# Fitting a nanobody to ferredoxin-thioredoxin reductase

How does one binder satisfy greasy side chains, exposed backbone and scattered charges at once? This site on the catalytic chain of ferredoxin-thioredoxin reductase has all three. Covering nonpolar surface is generally favorable, but any polar group cut off from water needs a new partner.

The target sequence: MRKTPKNLESLHKFAEAYAKLSRTYFCIDQSITALVIEGLARHKDDYGAPLCPCRHYENKKTEVLAAYWNCPCVPMRERKECHCMLFLQPSNEFSGESQLISKDDLQKHLS

The starting binder, a 119-residue nanobody: QLQLQESGPGLVKPSETLSLTCTVSGGSISDKRYYWGWIRQPPGKGLEWIGHINAGGRTNYEPSLENRVTISVDTSKNQFSLKLSSVTAADTAVYYCARDSYTTDELHRGQGTLVTVSS

Modelled complex:
């Protein structure tokens, strides 16, 4: 089992706050929510910014500097388009009804 | 050992549908830690992301391709597939299937298969 990311708590709080601010909801499958929050936290630990974990990059350090895909990414801020399905509009078929995920649910899905 | 193997026709006529299958061995397509995707490399160009599907069947596509792309899974065969409709010469590329992770930097990619769009 890998160490818990240093930034897990901060990205957890960010995700809940941003879902409320943006009027979006977490996925009906909370394992996706948990994995994405962990991925954001690990990218922040490793690269200094919460680079989207749901895209392929040729060079992650370059993408962090460009900032376009640092969460909340440009597509999410401009169009509410989240490639991780972390922040979903209510009309999205995968949208759950919650803007919260408990620490216990987050921990049970840690990779 | 995880292996990803692309299969499908190497030649597709313009306006028809490109169809590829990725067979996964040494791992399970149902493993929620991963998402399964398609990338391509047109001749002389860099890699282009097409889209991915997660273990629950949730898809995300490159916006410029979204109206032409379908990615699906067949859990009974441990396979996932790509359909790209209305192809043109611009869709000629080496197509790769891949496993990626939400939480690691590890990308596992197939050997690639060349698909040529030609009349």
């Amino acid at each position: 089992m890998r160490k818990t990311p240093k930034n897990l708590e901060s990205l957890h709080k960010f995700a809940e706050a941003y879902a409320k601010l943006s009027r979006t909801y977490f996925c009906i499958d909370q394992s996706i929510t948990a994995l994405v929050i962990e991925g954001l936290a690990r990218h922040k630990d490793d690269y200094g910014a919460p680079l989207c974990p749901c895209r392929h990059y040729e060079n992650k350090k370059t993408e962090v500097l460009a900032a376009y895909w640092n969460c909340p990414c440009v597509p999410m801020r401009e169009r509410k388009e989240c490639h991780c399905m972390l922040f979903l509009q209510p009309s999205n078929e995968f949208s759950g009804e919650s803007q919260l995920i408990s620490k216990d649910d987050l921990q049970k899905h840690l990779s | 050992q995880l292996q990803l193997q692309e299969s499908g026709p190497g030649l597709v006529k313009p306006s028809e549908t490109l169809s590829l299958t990725c067979t996964v061995s040494g791992g399970s397509i149902s493993d929620k830690r991963y998402y399964w995707g398609w990338i391509r490399q047109p001749p002389g160009k860099g890699l282009e992301w097409i889209g991915h599907i997660n273990a629950g069947g949730r898809t995300n596509y490159e916006p410029s391709l979204e109206n032409r792309v379908t990615i699906s899974v067949d859990t009974s065969k441990n396979q996932f597939s790509l359909k790209l409709s209305s192809v043109t010469a611009a869709d000629t590329a080496v197509y790769y299937c891949a496993r990626d992770s939400y939480t690691t930097d590890e990308l596992h990619r197939g050997q690639g298969t060349l698909v040529t769009v030609s009349s």

Every structure and outcome here comes from computation, with no laboratory measurement behind it. Residues are numbered sequentially along each chain, without an antibody numbering scheme.

In the starting model, the binder's CDR3 loop lays Y102 against target L35, V36 and C54. In CDR1, K32 forms a salt bridge with target D29, while CDR2 meets target H83, M85 and F94. Each variant is made from and compared with the working design, meaning the best so far, beginning with this one.

## T103L

Should T103L go into an affinity-maturation round? No, it is predicted to undermine binding severely.

In CDR3, T103 rests against target L35 and E38 and hydrogen bonds to target R2 and S111, with its backbone also bonding to R2. Leucine touches R2, L35 and E38 but makes none of these bonds. Their loss may matter, as may leucine's longer, differently branched shape.

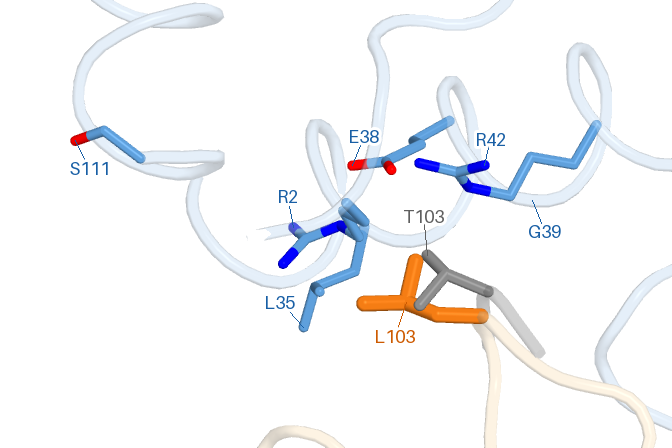
T103L, with the old side chain in gray, the new one in orange, and target R2, L35, E38, G39, R42 and S111 in blue. Here and below, any dashes link polar atoms that lie close in one sampled model; the text counts only contacts that most of the models share.

## T59S

Is binding impaired by T59S? No, in the model it is preserved.

T59 in CDR2 only grazes target M85, and serine has no lasting contact. Neighboring binder R58 gains a hydrogen bond to the backbone of target C82, without evident benefit. The threonine methyl seems dispensable, and the working design is unchanged.

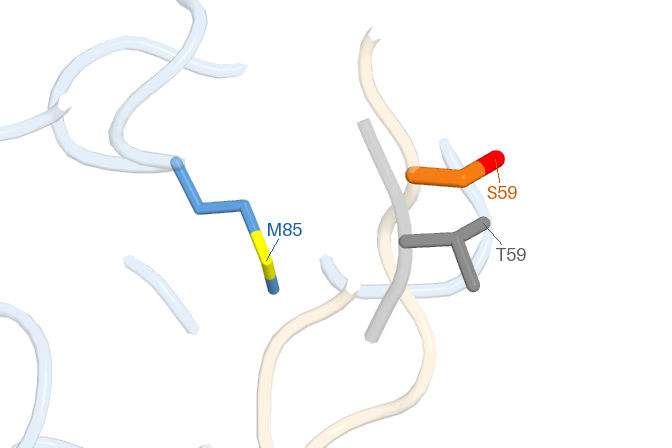
T59S beside target M85.

## N60Y

Is binding preserved, improved or reduced following N60Y? Predicted binding is reduced.

N60 in CDR2 lies against target H83 and hydrogen bonds to its backbone. Tyrosine keeps the contact but loses the bond, and a new bond from binder Y35 to the backbone of target R55 does not compensate. The ring may be too bulky for this spot.

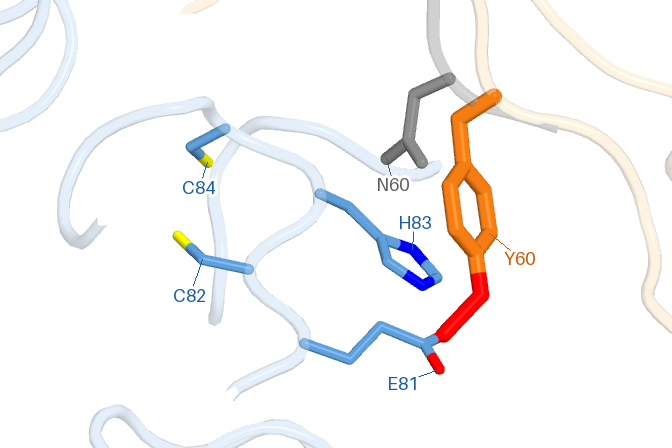
N60Y with target E81, C82, H83 and C84.

## T103Y

Does T103Y bind better than the working design? No, computed binding declines sharply.

Threonine has a defined seat among target R2, L35, E38 and S111, whereas the tyrosine variant cannot be placed reliably. With no new contacts to interpret, we can only infer that a large ring fits poorly.

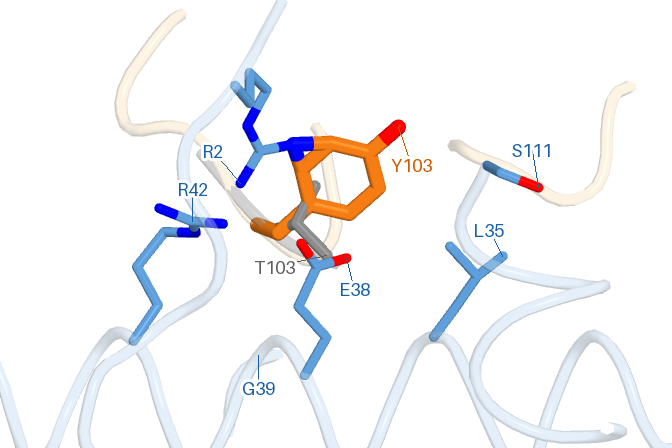
T103Y with target R2, L35, E38, G39, R42 and S111.

## D105T

Is the effect of D105T on affinity positive, negative or null? The prediction is strongly negative.

D105 in CDR3 makes a salt bridge with target K60 and a hydrogen bond with target Y47, despite sitting near the like charge of target D46. Threonine removes the charge and adds a branch next to the backbone. Either could matter, but the modelled complex is too uncertain to tell.

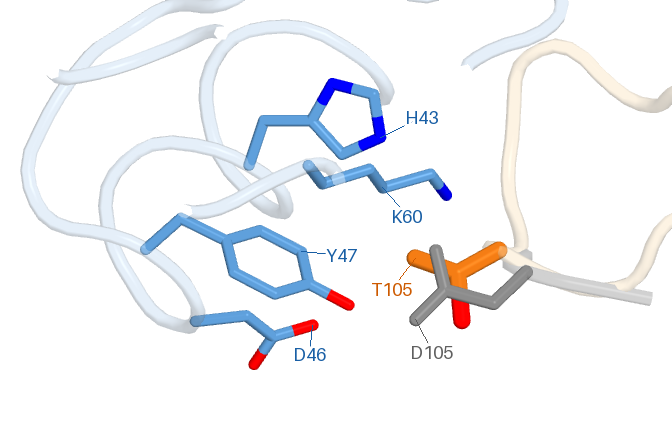
D105T with target H43, D46, Y47 and K60.

## R58A

True or false: R58A costs the binder some binding. False, it is predicted to gain, and R58A enters the working design.

Alanine at this CDR2 position still contacts target M85 and F94, nonpolar residues that offer arginine no opposite charge. Elsewhere, binder Y35 gains a hydrogen bond to the backbone of target R55, and binder H52 gains bonds to the backbones of target C54 and H83. Removing the long, charged side chain may let the surrounding surface settle closer.

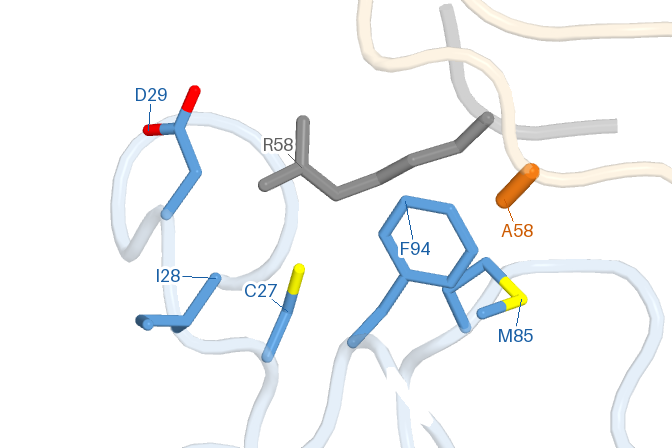
R58A with target C27, I28, D29, M85 and F94.

## N60G

Does N60G belong in an affinity-maturation round? Yes, it is expected to boost binding, and the working design becomes R58A+N60G.

Glycine gives up asparagine's hydrogen bond to the target H83 backbone and hardly reaches that residue. However, binder H52 now packs against H83, framework W49 trades H83 for target H56, and framework E62 forms a salt bridge with target R55. Room or flexibility here seems worth more than the original bond.

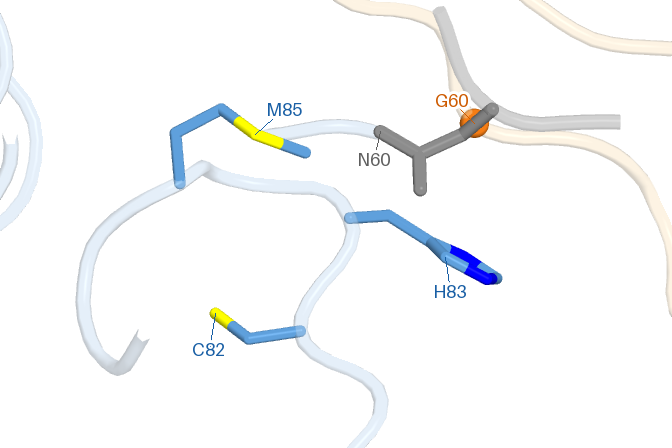
N60G with target C82, H83 and M85.

## S101T

Does S101T impair binding? Yes, badly, according to the prediction.

Serine and threonine alike only brush target P53, so the direct contact explains little. Further along CDR3, T103 loses its backbone hydrogen bond to target R2, and D105 loses its bond to target Y47 along with its proximity to target D46. The added methyl may alter the shape of the loop.

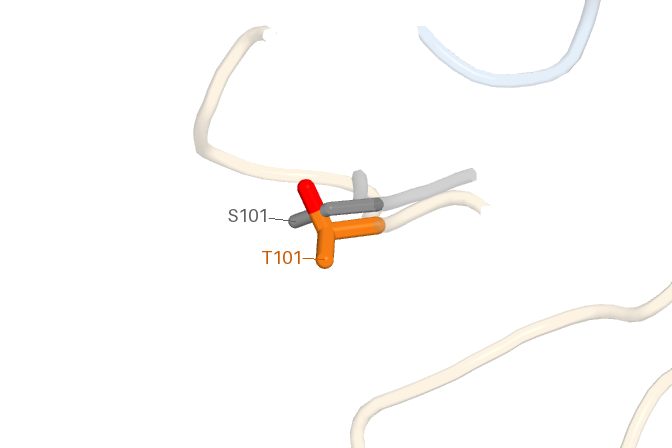
S101T, with no target residue close enough to draw.

## D100L

Does D100L leave binding preserved, improved or reduced? Modelled binding is improved, making the working design R58A+N60G+D100L.

D100 in CDR3 has no stable partner on the target. Leucine settles against target H56, while binder L107 leaves that residue. Binder H52 also stops packing against target C54, and binder D105 is no longer close to target D46. Nonpolar cover for the histidine ring plausibly helps, and reduced charge repulsion may contribute.

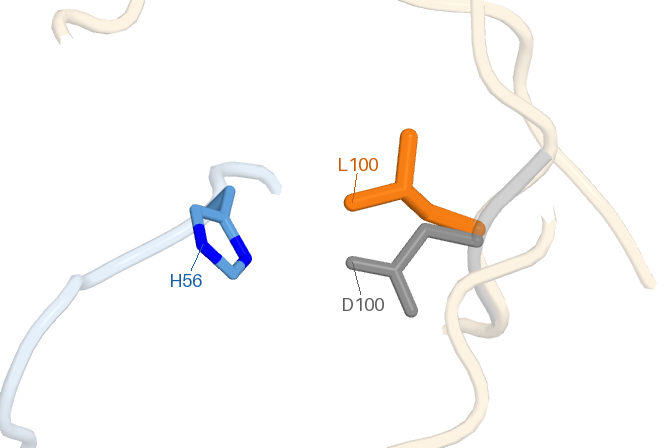
D100L beside target H56.

## H52V

Compared with the working design, does H52V improve binding? No, predicted binding falls steeply.

H52 in CDR2 hydrogen bonds to the backbones of target C54 and H83 and leans on H83. Valine's short, nonpolar side chain cannot make those bonds and scarcely reaches C54. New packing by binder T103 on target S111 and binder L107 on target H56 appears to be a poor substitute.

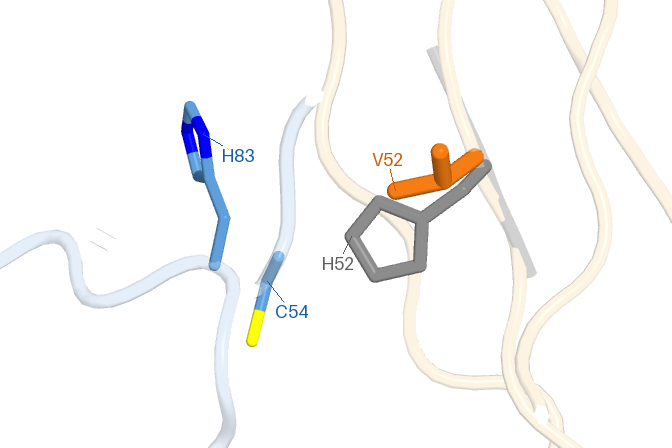
H52V with target C54 and H83.

## D105S

Is D105S positive, negative or null for affinity? Its computed effect is null, so aspartate stays.

In the current working design, D105 only skims target K60, and serine hydrogen bonds to that lysine. The charge is evidently dispensable here. The contrast with D105T could reflect serine's smaller size or the changed background, since threonine was tried when D105 still had its salt bridge.

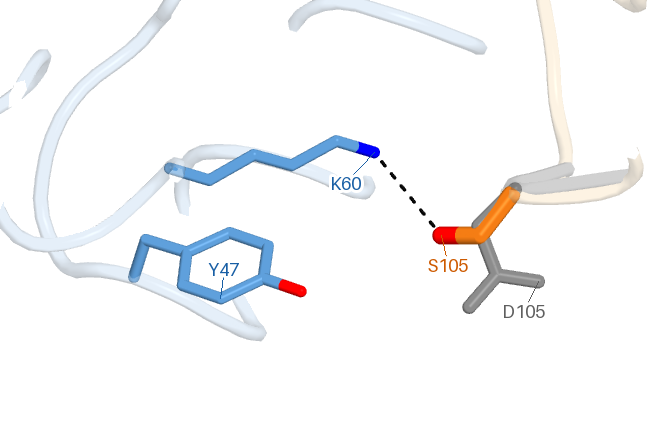
D105S with target Y47 and K60.

## A58F

True or false: A58F sacrifices some binding. False, the model has binding retained at about the same level, and alanine stays.

Phenylalanine keeps alanine's contacts with target M85 and F94 and adds target H83. Meanwhile, binder K32 loses its packing against target D29, as does binder Y102 against target I32. The local gain may be offset by these losses.

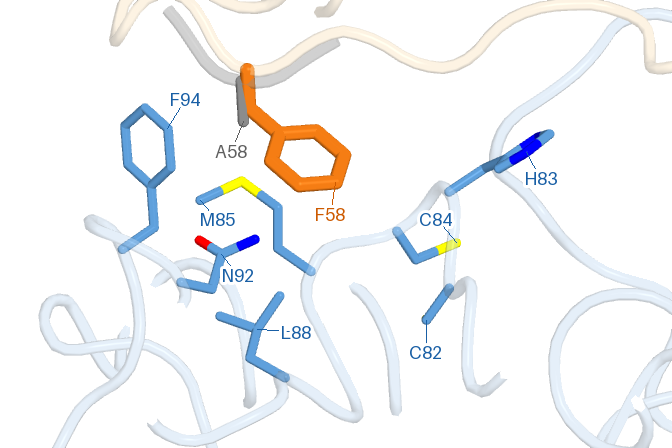
A58F with nearby target residues, including H83, M85 and F94.

## Y61H

Should Y61H be included in affinity maturation? It is optional, since predicted binding seems unaffected, and it is not carried forward.

Y61 in CDR2 makes glancing contact with target E81 and H83, and histidine just grazes H83. Neither ring appears to contribute much to the interface.

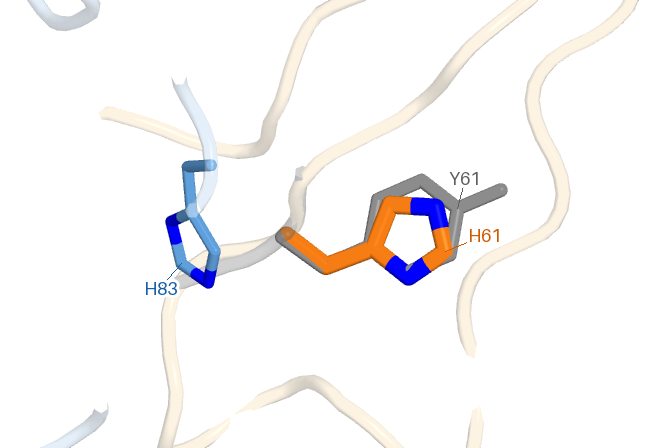
Y61H beside target H83.

## Y35S

Is binding weakened by Y35S? Yes, the predicted loss is large.

Y35 in CDR1 lies against target P53 and C54 and hydrogen bonds to the backbones of target P53 and R55. Serine holds none of these contacts, probably because its hydroxyl lacks the reach that the ring provides.

CDR3 contacts shift too: L100, T103 and D105 pick up target R55, R42 and H43, respectively, while Y102 loses target I32 and T103 loses its bond to target S111.

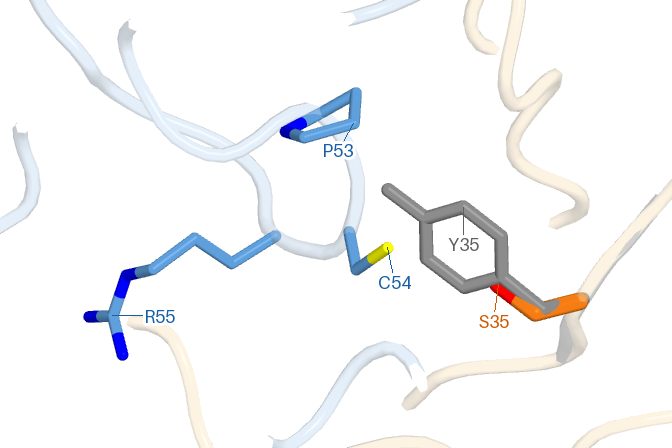
Y35S with target P53, C54 and R55.

## A58Y

After A58Y, is binding preserved, improved or reduced? It is predicted to be preserved, and the working design keeps alanine.

Beyond target M85 and F94, tyrosine reaches target C82, H83 and L88 and hydrogen bonds to the C82 backbone. As with phenylalanine, binder K32 and Y102 lose their packing against target D29 and I32. A larger footprint for one residue need not improve the whole interface.

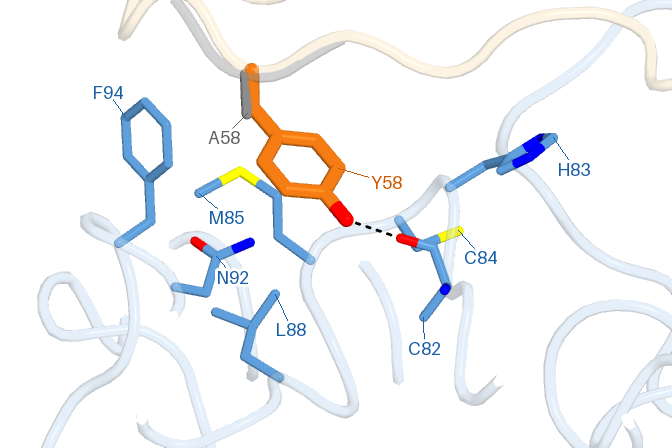
A58Y with nearby target residues, including C82, H83, M85, L88 and F94.

## T103V

Does the T103V variant improve on the working design? No, computed binding is on a par, and threonine remains.

Valine has nearly threonine's shape and keeps its contacts with target L35 and E38. It loses the bond to target S111, packs against target R2, and makes its backbone hydrogen bond to target R42 instead of R2. Set beside leucine and tyrosine, this suggests that compact shape matters more than the hydroxyl, although those mutations were made in the starting design.

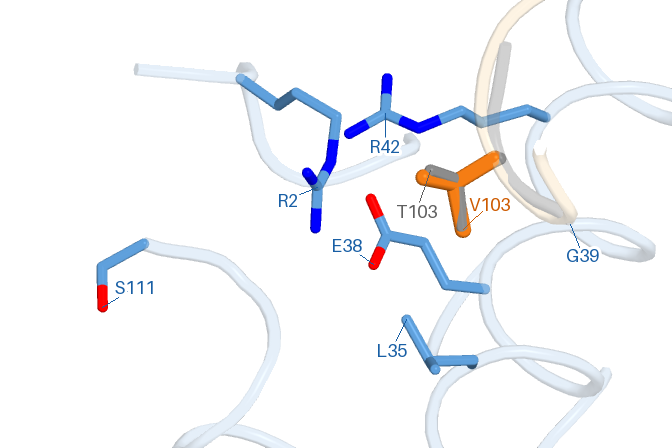
T103V with target R2, L35, E38, G39, R42 and S111.

## Y61N

Does Y61N have a positive, negative or null effect on affinity? The expected effect is null, and the mutation is left behind.

Like histidine, asparagine keeps a faint contact with target H83 and drops tyrosine's with target E81. The interface does not seem to need a ring here.

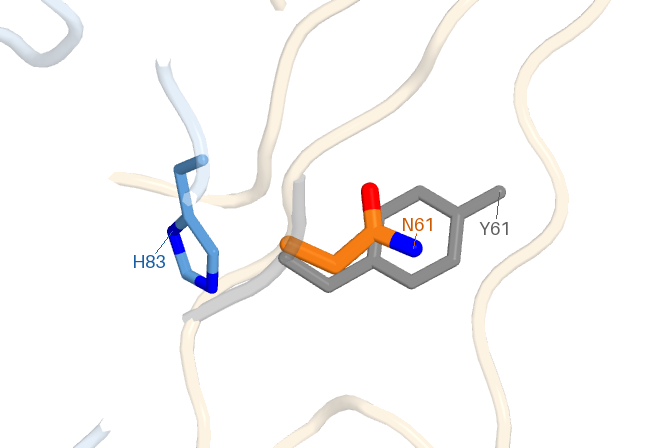
Y61N beside target H83.

## L100E

True or false: L100E gives up some binding. True, the model predicts a loss, so leucine stays.

Glutamate keeps leucine's contact with target H56 and adds a hydrogen bond to it. Binder Y35 and H52 also gain packing against target R55 and C54, respectively, so the contacts alone do not explain the decline. Both aspartate and glutamate trail leucine, suggesting that taking a carboxylate out of water here costs more than it returns.

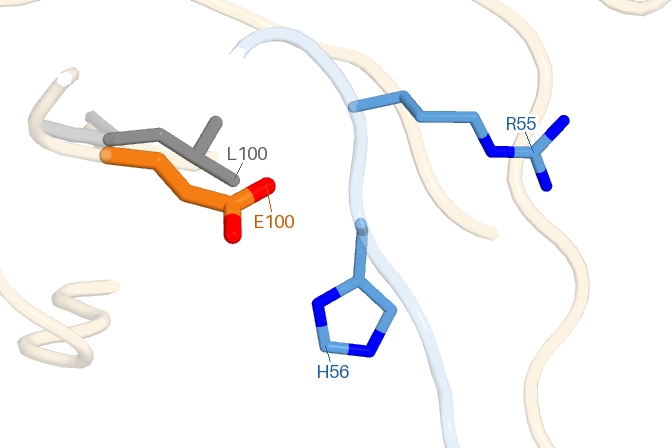
L100E with target R55 and H56.

## R58A+N60G+D100L

The best design overall is R58A+N60G+D100L. It is predicted to bind far better than the start, with a confidently modelled interface.

Its sequence: QLQLQESGPGLVKPSETLSLTCTVSGGSISDKRYYWGWIRQPPGKGLEWIGHINAGGATGYEPSLENRVTISVDTSKNQFSLKLSSVTAADTAVYYCARLSYTTDELHRGQGTLVTVSS

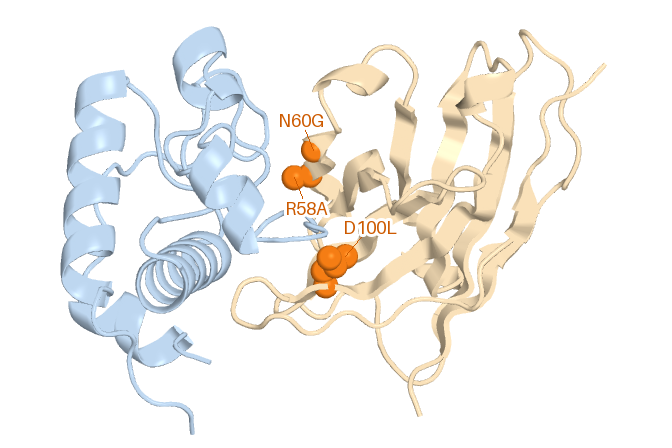
The final complex, with the target in pale blue, the binder in pale orange and the side chains changed by R58A+N60G+D100L as orange spheres.

## What this target wants from a binder

The predictions favor side chains that can reach and hydrogen bond to the target's loop backbone. Binder Y35 and H52 do this at target P53, C54, R55 and H83, and the shorter replacements tried are very costly. Around them, binder Y102 covers target I32, L35, V36 and C54, while binder K32, E62 and E66 form salt bridges with target D29, R55 and R79, though no variant tests these positions.

The models also favor nonpolar leucine at binder position 100 against target H56, glycine at 60, and a compact, branched threonine or valine at 103. Position 58 does best uncharged: alanine suffices, and aromatic rings bring no net gain. Positions 59 and 61 tolerate the substitutions tried, and 105 accepts serine in the final background.

They argue against arginine at binder position 58, an acid at 100, and added bulk at 60 or 103. Threonine at 101, or at 105 in the starting design, is also predicted to be very damaging, so even small changes in CDR3 deserve care. Judge each mutation by what happens across the interface, because an extra contact does not guarantee better predicted binding.